Seating a helical minibinder on a greasy, positively edged face of a Listeria synthase

The target is heptaprenyl diphosphate synthase component II from Listeria, a subunit of the enzyme that builds the heptaprenyl chain, and the sequence shown may be only one domain of it. The site poses a mixed chemical problem. Its middle is greasy, with M51, F52, L55 and L59 on target helices and F3 near the target's start. Its edge is positive, with K46, R47 and R49 close together. A binder has to cover the grease with grease and still give the charged rim something polar to hold.

Target sequence: MKFNFLYPSIQKDIDEVENELKLAVSDADAETISEAALHLLTAGGKRIRPMFVCLTARLGEKYEPVLSRSAATSIELIHMASIVHDDVVDDASLRRGRPTIKSMWGNHIAMYTGDFLFAKSLEYMTRVKN

Our starting minibinder has 67 residues. Its helix 2 carries I33, D34, L36, A37, F40, Y41, L44 and K45 against the target, helix 3 adds L55, L58, L59, F62 and M63, and the loop before helix 2 runs along the positive rim.

Starting binder: MSKEKAKKYLKIAKKVVKKLKEEGFDDDDDESIDKLAERFYNVLKEYVDDDEDDLAELLLAFMIVLA

Here is the predicted structure of the unmutated complex.
Amino acid sequence: MKFNFLYPSIQKDIDEVENELKLAVSDADAETISEAALHLLTAGGKRIRPMFVCLTARLGEKYEPVLSRSAATSIELIHMASIVHDDVVDDASLRRGRPTIKSMWGNHIAMYTGDFLFAKSLEYMTRVKN
Amino acid sequence: MSKEKAKKYLKIAKKVVKKLKEEGFDDDDDESIDKLAERFYNVLKEYVDDDEDDLAELLLAFMIVLA
Repeated sequence: MKFNFLYPSIQKDIDEVENELKLAVSDADAETISEAALHLLTAGGKRIRPMFVCLTARLGEKYEPVLSRSAATSIELIHMASIVHDDVVDDASLRRGRPTIKSMWGNHIAMYTGDFLFAKSLEYMTRVKN
Repeated sequence: MSKEKAKKYLKIAKKVVKKLKEEGFDDDDDESIDKLAERFYNVLKEYVDDDEDDLAELLLAFMIVLA
């Protein structure tokens, strides 16, 4: 690992992860599931987990952007899945002032959306290995 | 894969995340993302030196701790 070179900006890495997240959530067989997942994605966030993954990956002698982006996307999809499932379990109607997926589409759609996000995370994790 | 190596990097990842939380890393919304990145590297340097070769183990450890 090396700390000895300038890193120009993490924002570009995060923007690439955001684009990958948009592609991932749009890939559901049911449009309603993609619509629900997009609702959560558009709530935003600083993407701290992707940031840590990307920063750690840049310590290598050879930076591999496809592997880094796939790992960062995977961890954020897991985080999103846990949010959706937690809001169902907690019977939450709001999250940071926005309606939850469960409150807008009901528990069945919310559970399927969380399951979809988790499955996509596993898809991205396979890209890290090959 | 070595259990000792995996245990080492899990310990490091947990310490880094703990220290960032103690410094209020997630609580300050007015910091630029580049400033947050600088704080991450400064904390990580306390636990990992420049010659550390096991990037894959460290990355996996962070993914486990952050999940």

Every structure and every verdict here is computed, from a model's own scoring of the interface; nothing has been measured. Each round is compared with the incumbent, the best design so far.

The first round is I33->N, near the start of the binder's helix 2. For this variant, the interface with the target is predicted to bind no differently, and the incumbent stays. The old isoleucine lies against the target's I10, Q11, I14 and M51. The asparagine keeps I14 and M51 and hydrogen-bonds to Q11. Plausibly, the polar bond gained offsets the greasy contact lost.

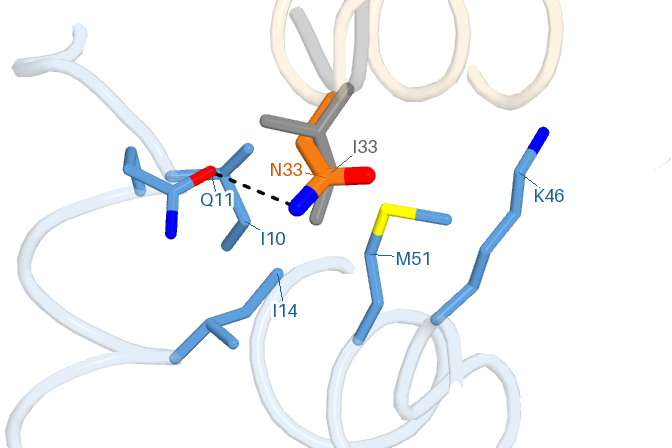
Close-up of I33->N with the target's I10, Q11, I14, K46 and M51; the old side chain is gray, the new one orange and the target's residues blue. Dashes in these pictures mark polar contacts in a single prediction; the text follows the consensus of the predictions, so the two can differ.

Next, F40->R + Y41->W, neighbors in the middle of helix 2. Against the running best, the pair is predicted to leave a far poorer binder, so the incumbent stays. Before the change, F40 covers the target's F52 and L55, while Y41 touches L55 and L59 and hydrogen-bonds to the backbone of L55. Afterwards the model can't place the binder with confidence, so there are no new contacts to read. A positive arginine among greasy residues is a likely problem, though the tryptophan may share the blame.

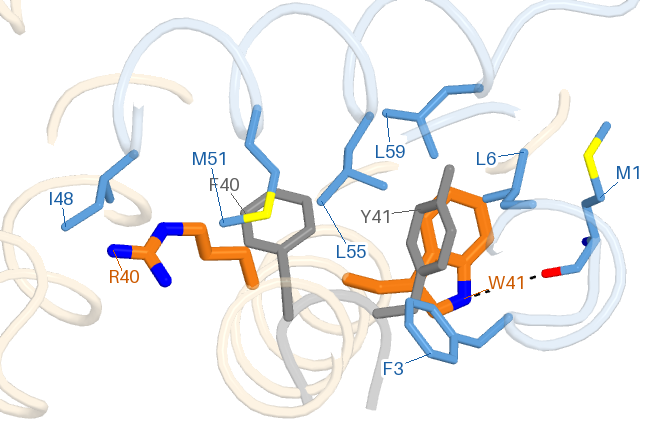
Close-up of F40->R and Y41->W with the target's M1, F3, L6, I48, M51, L55 and L59.

The following round combines E52->N + A56->T + L66->F, in a loop, in helix 3 and near the binder's end. Relative to the running best, the set is likely detrimental to binding the target, and it isn't carried forward. F66 does gain the target's I75 while holding R49 and F52, but residue 66 loses its backbone hydrogen bond to R49. N52 loses the backbone pairing that E52 had with M1, and T56 only grazes L67. The binder also shifts, and Y41 gives up its bond to the backbone of L55. Perhaps the added aromatic surface doesn't repay the lost polar links, but three substitutions came together.

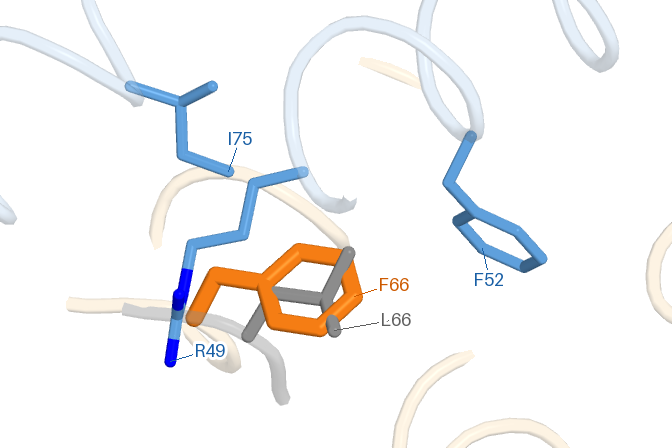
Close-up of L66->F with the target's R49, F52 and I75.

Now D26->Q + L59->N, one in the loop before helix 2 and one in helix 3. This variant behaves, in the model, as a compromised binder, and the incumbent stays. N59 still touches the target's V53 and T56, as L59 did, and adds a hydrogen bond to the backbone of V53. Meanwhile Q26 loses a slight touch on I48, and the binder's L55 loses T56. A polar side chain in a greasy setting may cost more than its new bond returns, though the pair can't be separated.

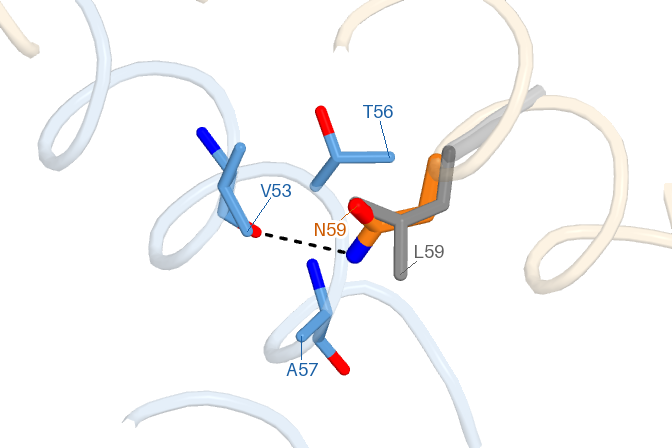
Close-up of L59->N with the target's V53, T56 and A57.

We return to helix 2 with F40->V, joined by L55->D at the start of helix 3. Swapping in the two is predicted to leave a much weaker binder of the target, so neither is kept. L55 had been resting on the target's M1, T56, A57 and L59, and F40 on F52 and L55. With both changed, the model loses any trustworthy placement. A negative charge set among mostly greasy neighbors is a reasonable suspect, but valine also gives up the aromatic ring at 40.

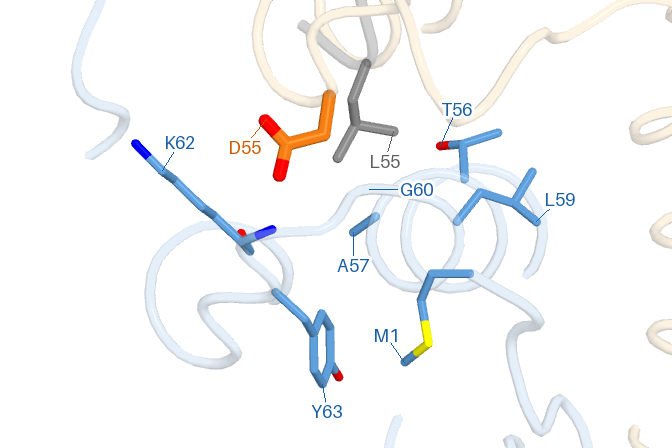
Close-up of L55->D with the target's M1, T56, A57, L59, G60, K62 and Y63.

The next variant is L36->F + V48->I + A67->N. For it, the interface with the target is predicted to bind far worse, and the incumbent holds. In the incumbent, L36 on helix 2 meets the target's M51, V48 in the following loop meets M1, and A67 at the very end lightly touches I75. The variant has no reliable modelled pose. Extra bulk at 36 could be hard to fit, but nothing here isolates it from the other two.

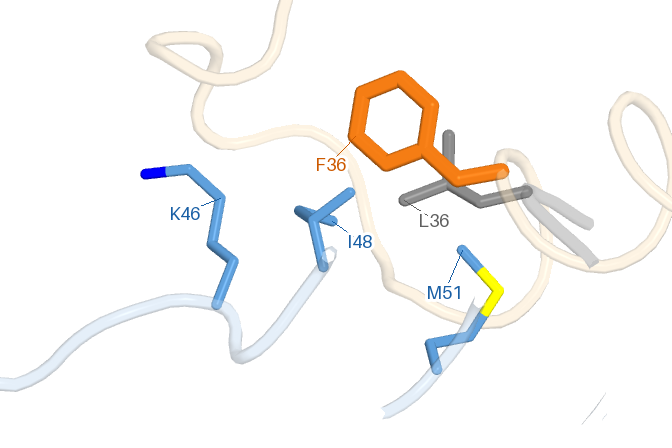
Close-up of L36->F with the target's K46, I48 and M51.

I33->N comes back, this time with N42->D on helix 2 and F62->M on helix 3. Against the running best, the trio is predicted to leave a better binder, and it becomes the new incumbent. N33 now hydrogen-bonds to both Q11 and K46 of the target and still rests on M51. D42 has no steady target contact, just as N42 had none, and M62 only brushes T56, where F62 had packed. Elsewhere, the binder's D28 forms a salt bridge with R96 and L36 reaches K46. These polar links suit a positive rim. Since I33->N alone had made no difference, the gain belongs to the combination.

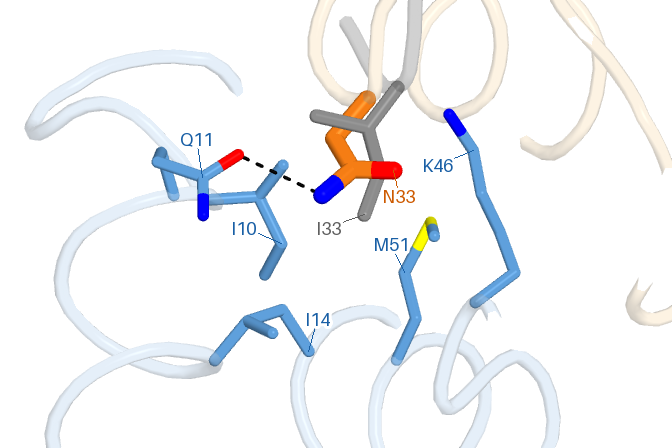
Close-up of I33->N with the target's I10, Q11, I14, K46 and M51.

On that new incumbent we try D27->E + F40->V. The pair is likely, relative to the running best, strongly detrimental to binding the target, and it is dropped. D27, in the loop, had paired backbone to backbone with the target's K46, hydrogen-bonded to the backbone of I48 and formed a salt bridge with R49. E27 keeps only a slight touch on K46. V40 holds F52 but loses L55, and the whole pose moves. Glutamate carries the same charge as aspartate, so its extra length may be what fails to fit, with the smaller side chain at 40 a second possible cause.

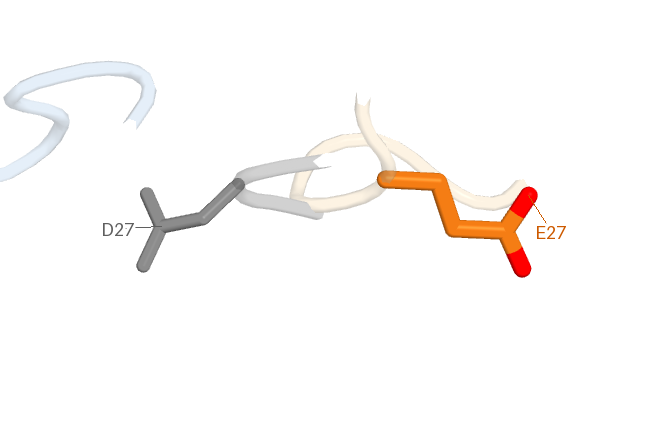
Close-up of D27->E, with the old binder laid onto the new pose and no target residue close enough to be drawn.

Next comes D34->G + A37->N, both on the face of helix 2. In the model this variant behaves as a badly compromised binder, and the incumbent stays. D34 had hydrogen-bonded to the target's S9 and to the backbone of I10, while A37 sat against I10 and L55. No dependable pose survives the change. Glycine has no side chain to make D34's bonds, which may be part of the loss; asparagine's share is unknown.

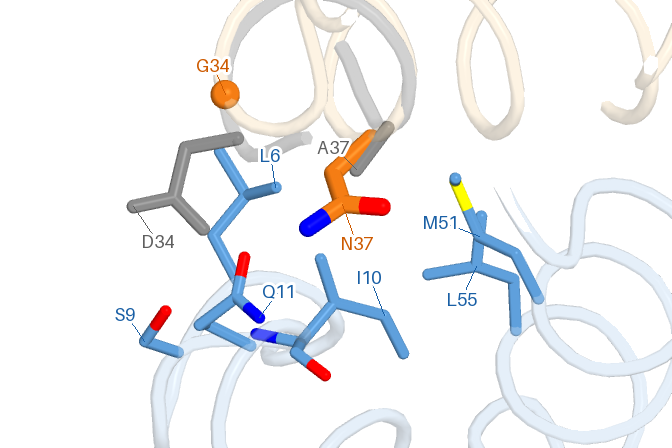
Close-up of D34->G and A37->N, laid onto the earlier design's pose, with the target's L6, S9, I10, Q11, M51 and L55.

F40->I gives us position 40 by itself. Swapping it in is predicted to leave a far weaker binder of the target, so F40 stays. The isoleucine still touches the target's F52 but not L55. The pose shifts, the binder's L20 comes away from F52, and D28 loses its salt bridge with R96. Isoleucine is greasy too, so the likely lack is the size and aromatic ring of phenylalanine.

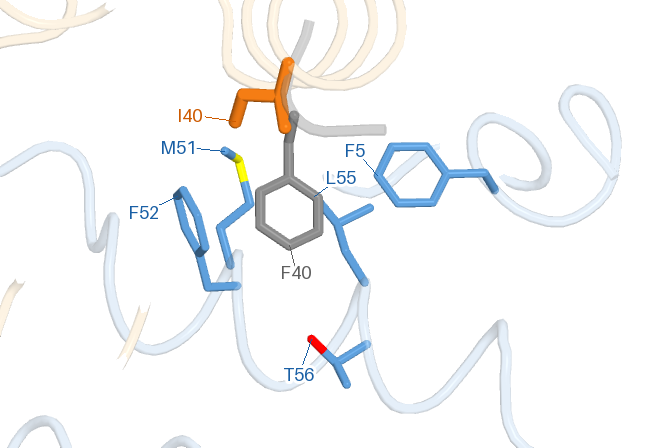
Close-up of F40->I with the target's F5, M51, F52, L55 and T56.

The next pair is D50->K + M63->L, in the loop before helix 3 and on helix 3 itself. For this variant, the interface with the target is predicted to bind far worse, and the pair is set aside. D50 had lightly touched the target's M1 and K2, and M63 had filled in against V53, A71, I75 and M125. The model offers no pose it trusts. A lysine at 50 would bring like charge near K2, a plausible penalty, though the change at 63 can't be excused.

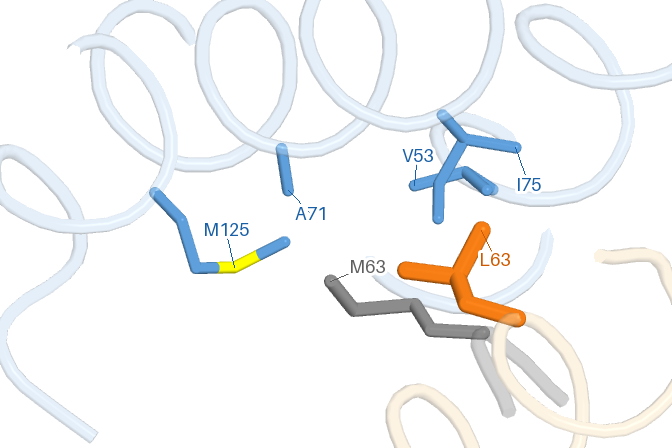
Close-up of M63->L, laid onto the earlier design's pose, with the target's V53, A71, I75 and M125.

One position along is D51->F, alone. Against the running best, it is predicted to leave a poorer binder, so D51 stays. The aspartate had no steady target contact, whereas the phenylalanine finds the target's L59. But the pose shifts, and N33 loses its contact with M51 and its bond to Q11. It seems that a big greasy side chain can win its own contact while disturbing better ones.

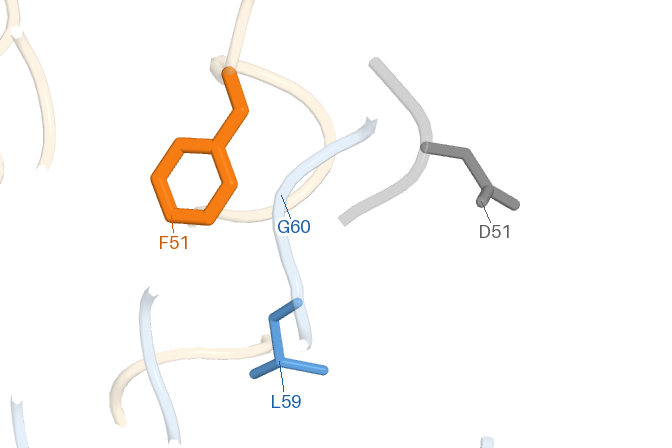
Close-up of D51->F, with the old binder laid onto the new pose and the target's L59 and G60.

Back in the loop before helix 2, we take D26->S. It is likely, relative to the running best, beneficial for binding the target, and it joins the incumbent. S26 grazes the target's K46 and I48 just as D26 did, so its own contacts don't explain the result. Nearby, D27 adds a hydrogen bond to the backbone of R47; farther off, D50 reaches K2 and A67 reaches I78. The smaller, uncharged serine may let the loop settle better.

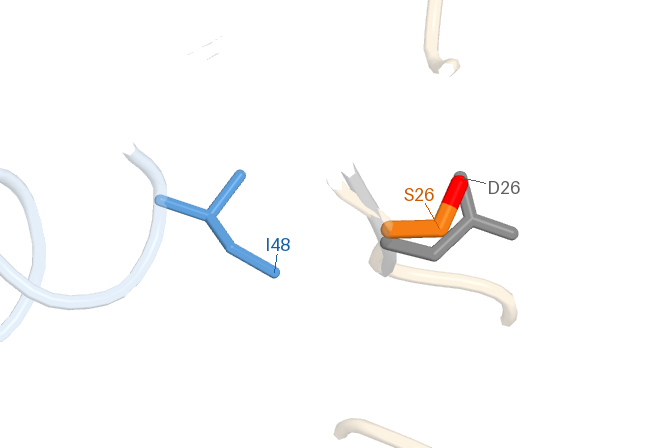
Close-up of D26->S with the target's I48.

Then Y41->L, a clean test of that helix 2 tyrosine. The variant behaves, by prediction, as a severely compromised binder, and Y41 stays. The tyrosine had touched the target's F3, F5, L6, L55 and L59 and hydrogen-bonded to the backbone of L55. The leucine keeps only L59. It is greasy, but it has neither the ring nor the hydroxyl, and that probably accounts for much of the loss.

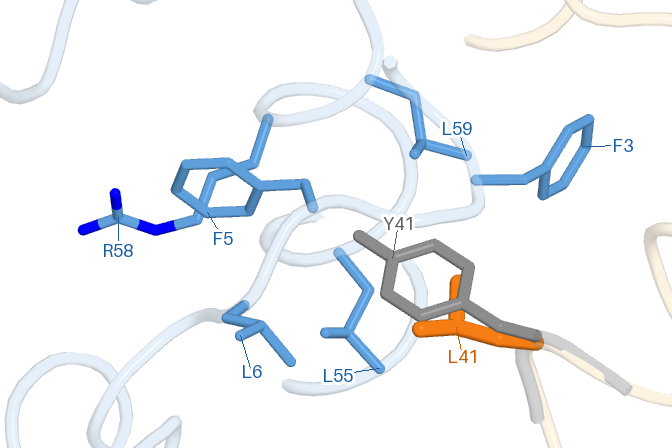
Close-up of Y41->L with the target's F3, F5, L6, L55, R58 and L59.

The next round is N33->I + M62->F, which restores two of the starting residues. Swapping them in is predicted to leave a much weaker binder of the target, so N33 and M62 remain. I33 touches the target's K46 and I48 but loses the hydrogen bonds to Q11 and K46. F62 now reaches F52, yet the binder shifts, and L20 and F25 both come off that same F52. Losing the polar side chain at 33 fits the result, although the two changes aren't separated.

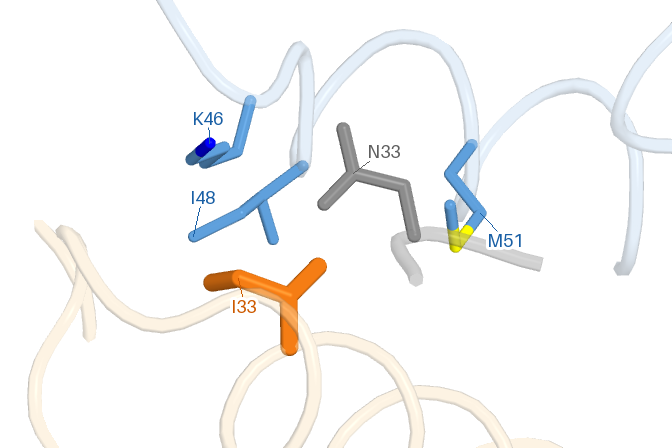
Close-up of N33->I, with the old binder laid onto the new pose and the target's K46, I48 and M51.

Now E31->M + K45->E, at either end of the helix 2 region. For this variant, the interface with the target is predicted to bind far worse, and the incumbent stays. M31 keeps its backbone hydrogen bond to the target's K46, and E45 touches M1 and K2 as well as F3, which K45 already met. The visible damage is at D27, which loses its hydrogen bonds to K46, R47 and I48. Removing the negative charge at 31, close to K46, may contribute, but the pair leaves that open.

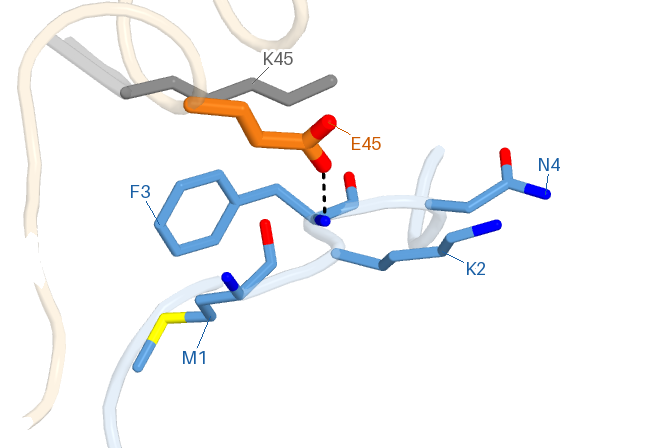
Close-up of K45->E with the target's M1, K2, F3 and N4.

D29->T follows, alone in the loop. Against the running best, it is predicted to leave an unchanged binder, and D29 stays. The threonine rests more fully on the target's K46 than the aspartate did, while D34 loses its packing against S9. The small gain and small loss may simply cancel.

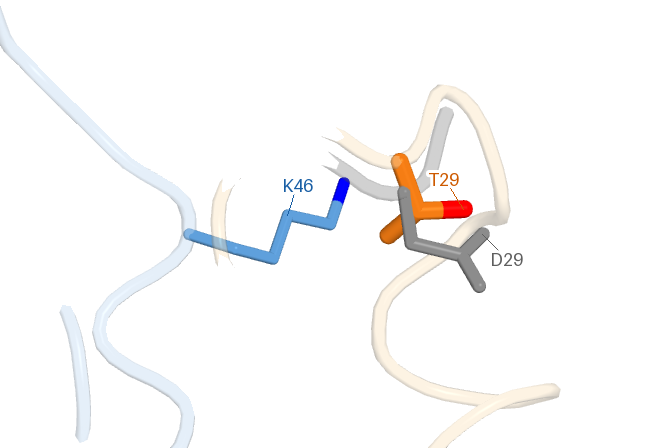
Close-up of D29->T with the target's K46.

K45->E returns, paired this time with L55->F at the start of helix 3. The pair is likely, relative to the running best, beneficial for binding the target, and it becomes the incumbent. K45 had only touched the target's F3; E45 hydrogen-bonds to the backbone of K2 and F3 and lies against both. F55 trades G60 for F3 and keeps L59. A negative residue beside K2 and an aromatic one beside F3 both make chemical sense, but the credit is shared.

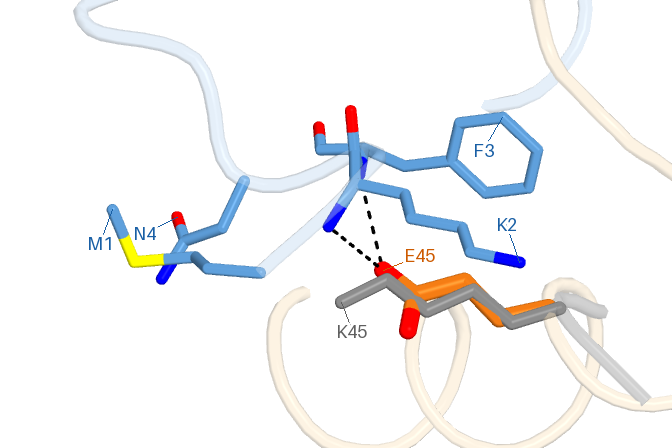
Close-up of K45->E with the target's M1, K2, F3 and N4.

That leaves the overall best design, the start plus D26->S, I33->N, N42->D, K45->E, L55->F and F62->M. It is predicted to bind far better than the starting binder, and its modelled pose is a confident one.

Final binder: MSKEKAKKYLKIAKKVVKKLKEEGFSDDDDESNDKLAERFYDVLEEYVDDDEDDFAELLLAMMIVLA

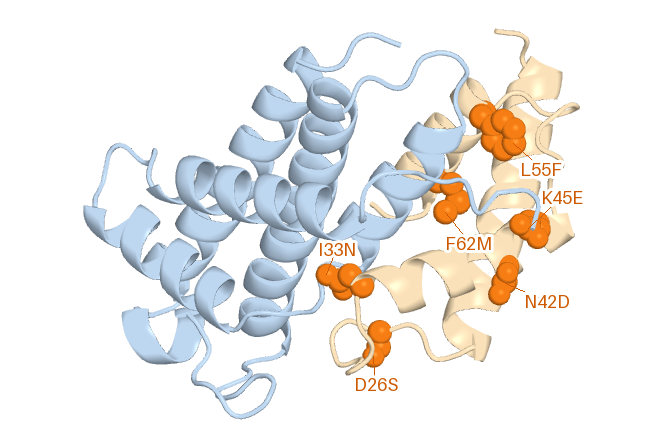
The whole final complex, with the target pale blue, the binder pale orange and the side chains that differ from the start as orange spheres.

So what does this target want? The predictions favor a large aromatic at 40, over the target's F52 and L55: isoleucine alone fails there, and every pair containing valine or arginine fails too. They favor tyrosine at 41, which combines greasy contact with a hydrogen bond to the backbone of L55. Position 55 seems to want a greasy side chain, with phenylalanine in the best design and aspartate in a failed pair. L59 and M63 are best left greasy, though their substitutions were only tried in company.

Along the positive rim, the predictions favor short acidic or polar side chains. D27 serves K46, R47, I48 and R49, D28 meets R96, and N33 bonds to Q11 and K46, although asparagine at 33 showed no benefit by itself. D34 holds S9 and I10. Serine suits 26, and 29 tolerates threonine. Glutamate at 45 can reach K2 and F3, but it appears in one failed pair and one successful one, so its value depends on company. What to avoid, on these predictions, is charge in the greasy center, a shrunken side chain at 40 or 41, and a bulky greasy residue at 51, where a new contact comes at the cost of the pose.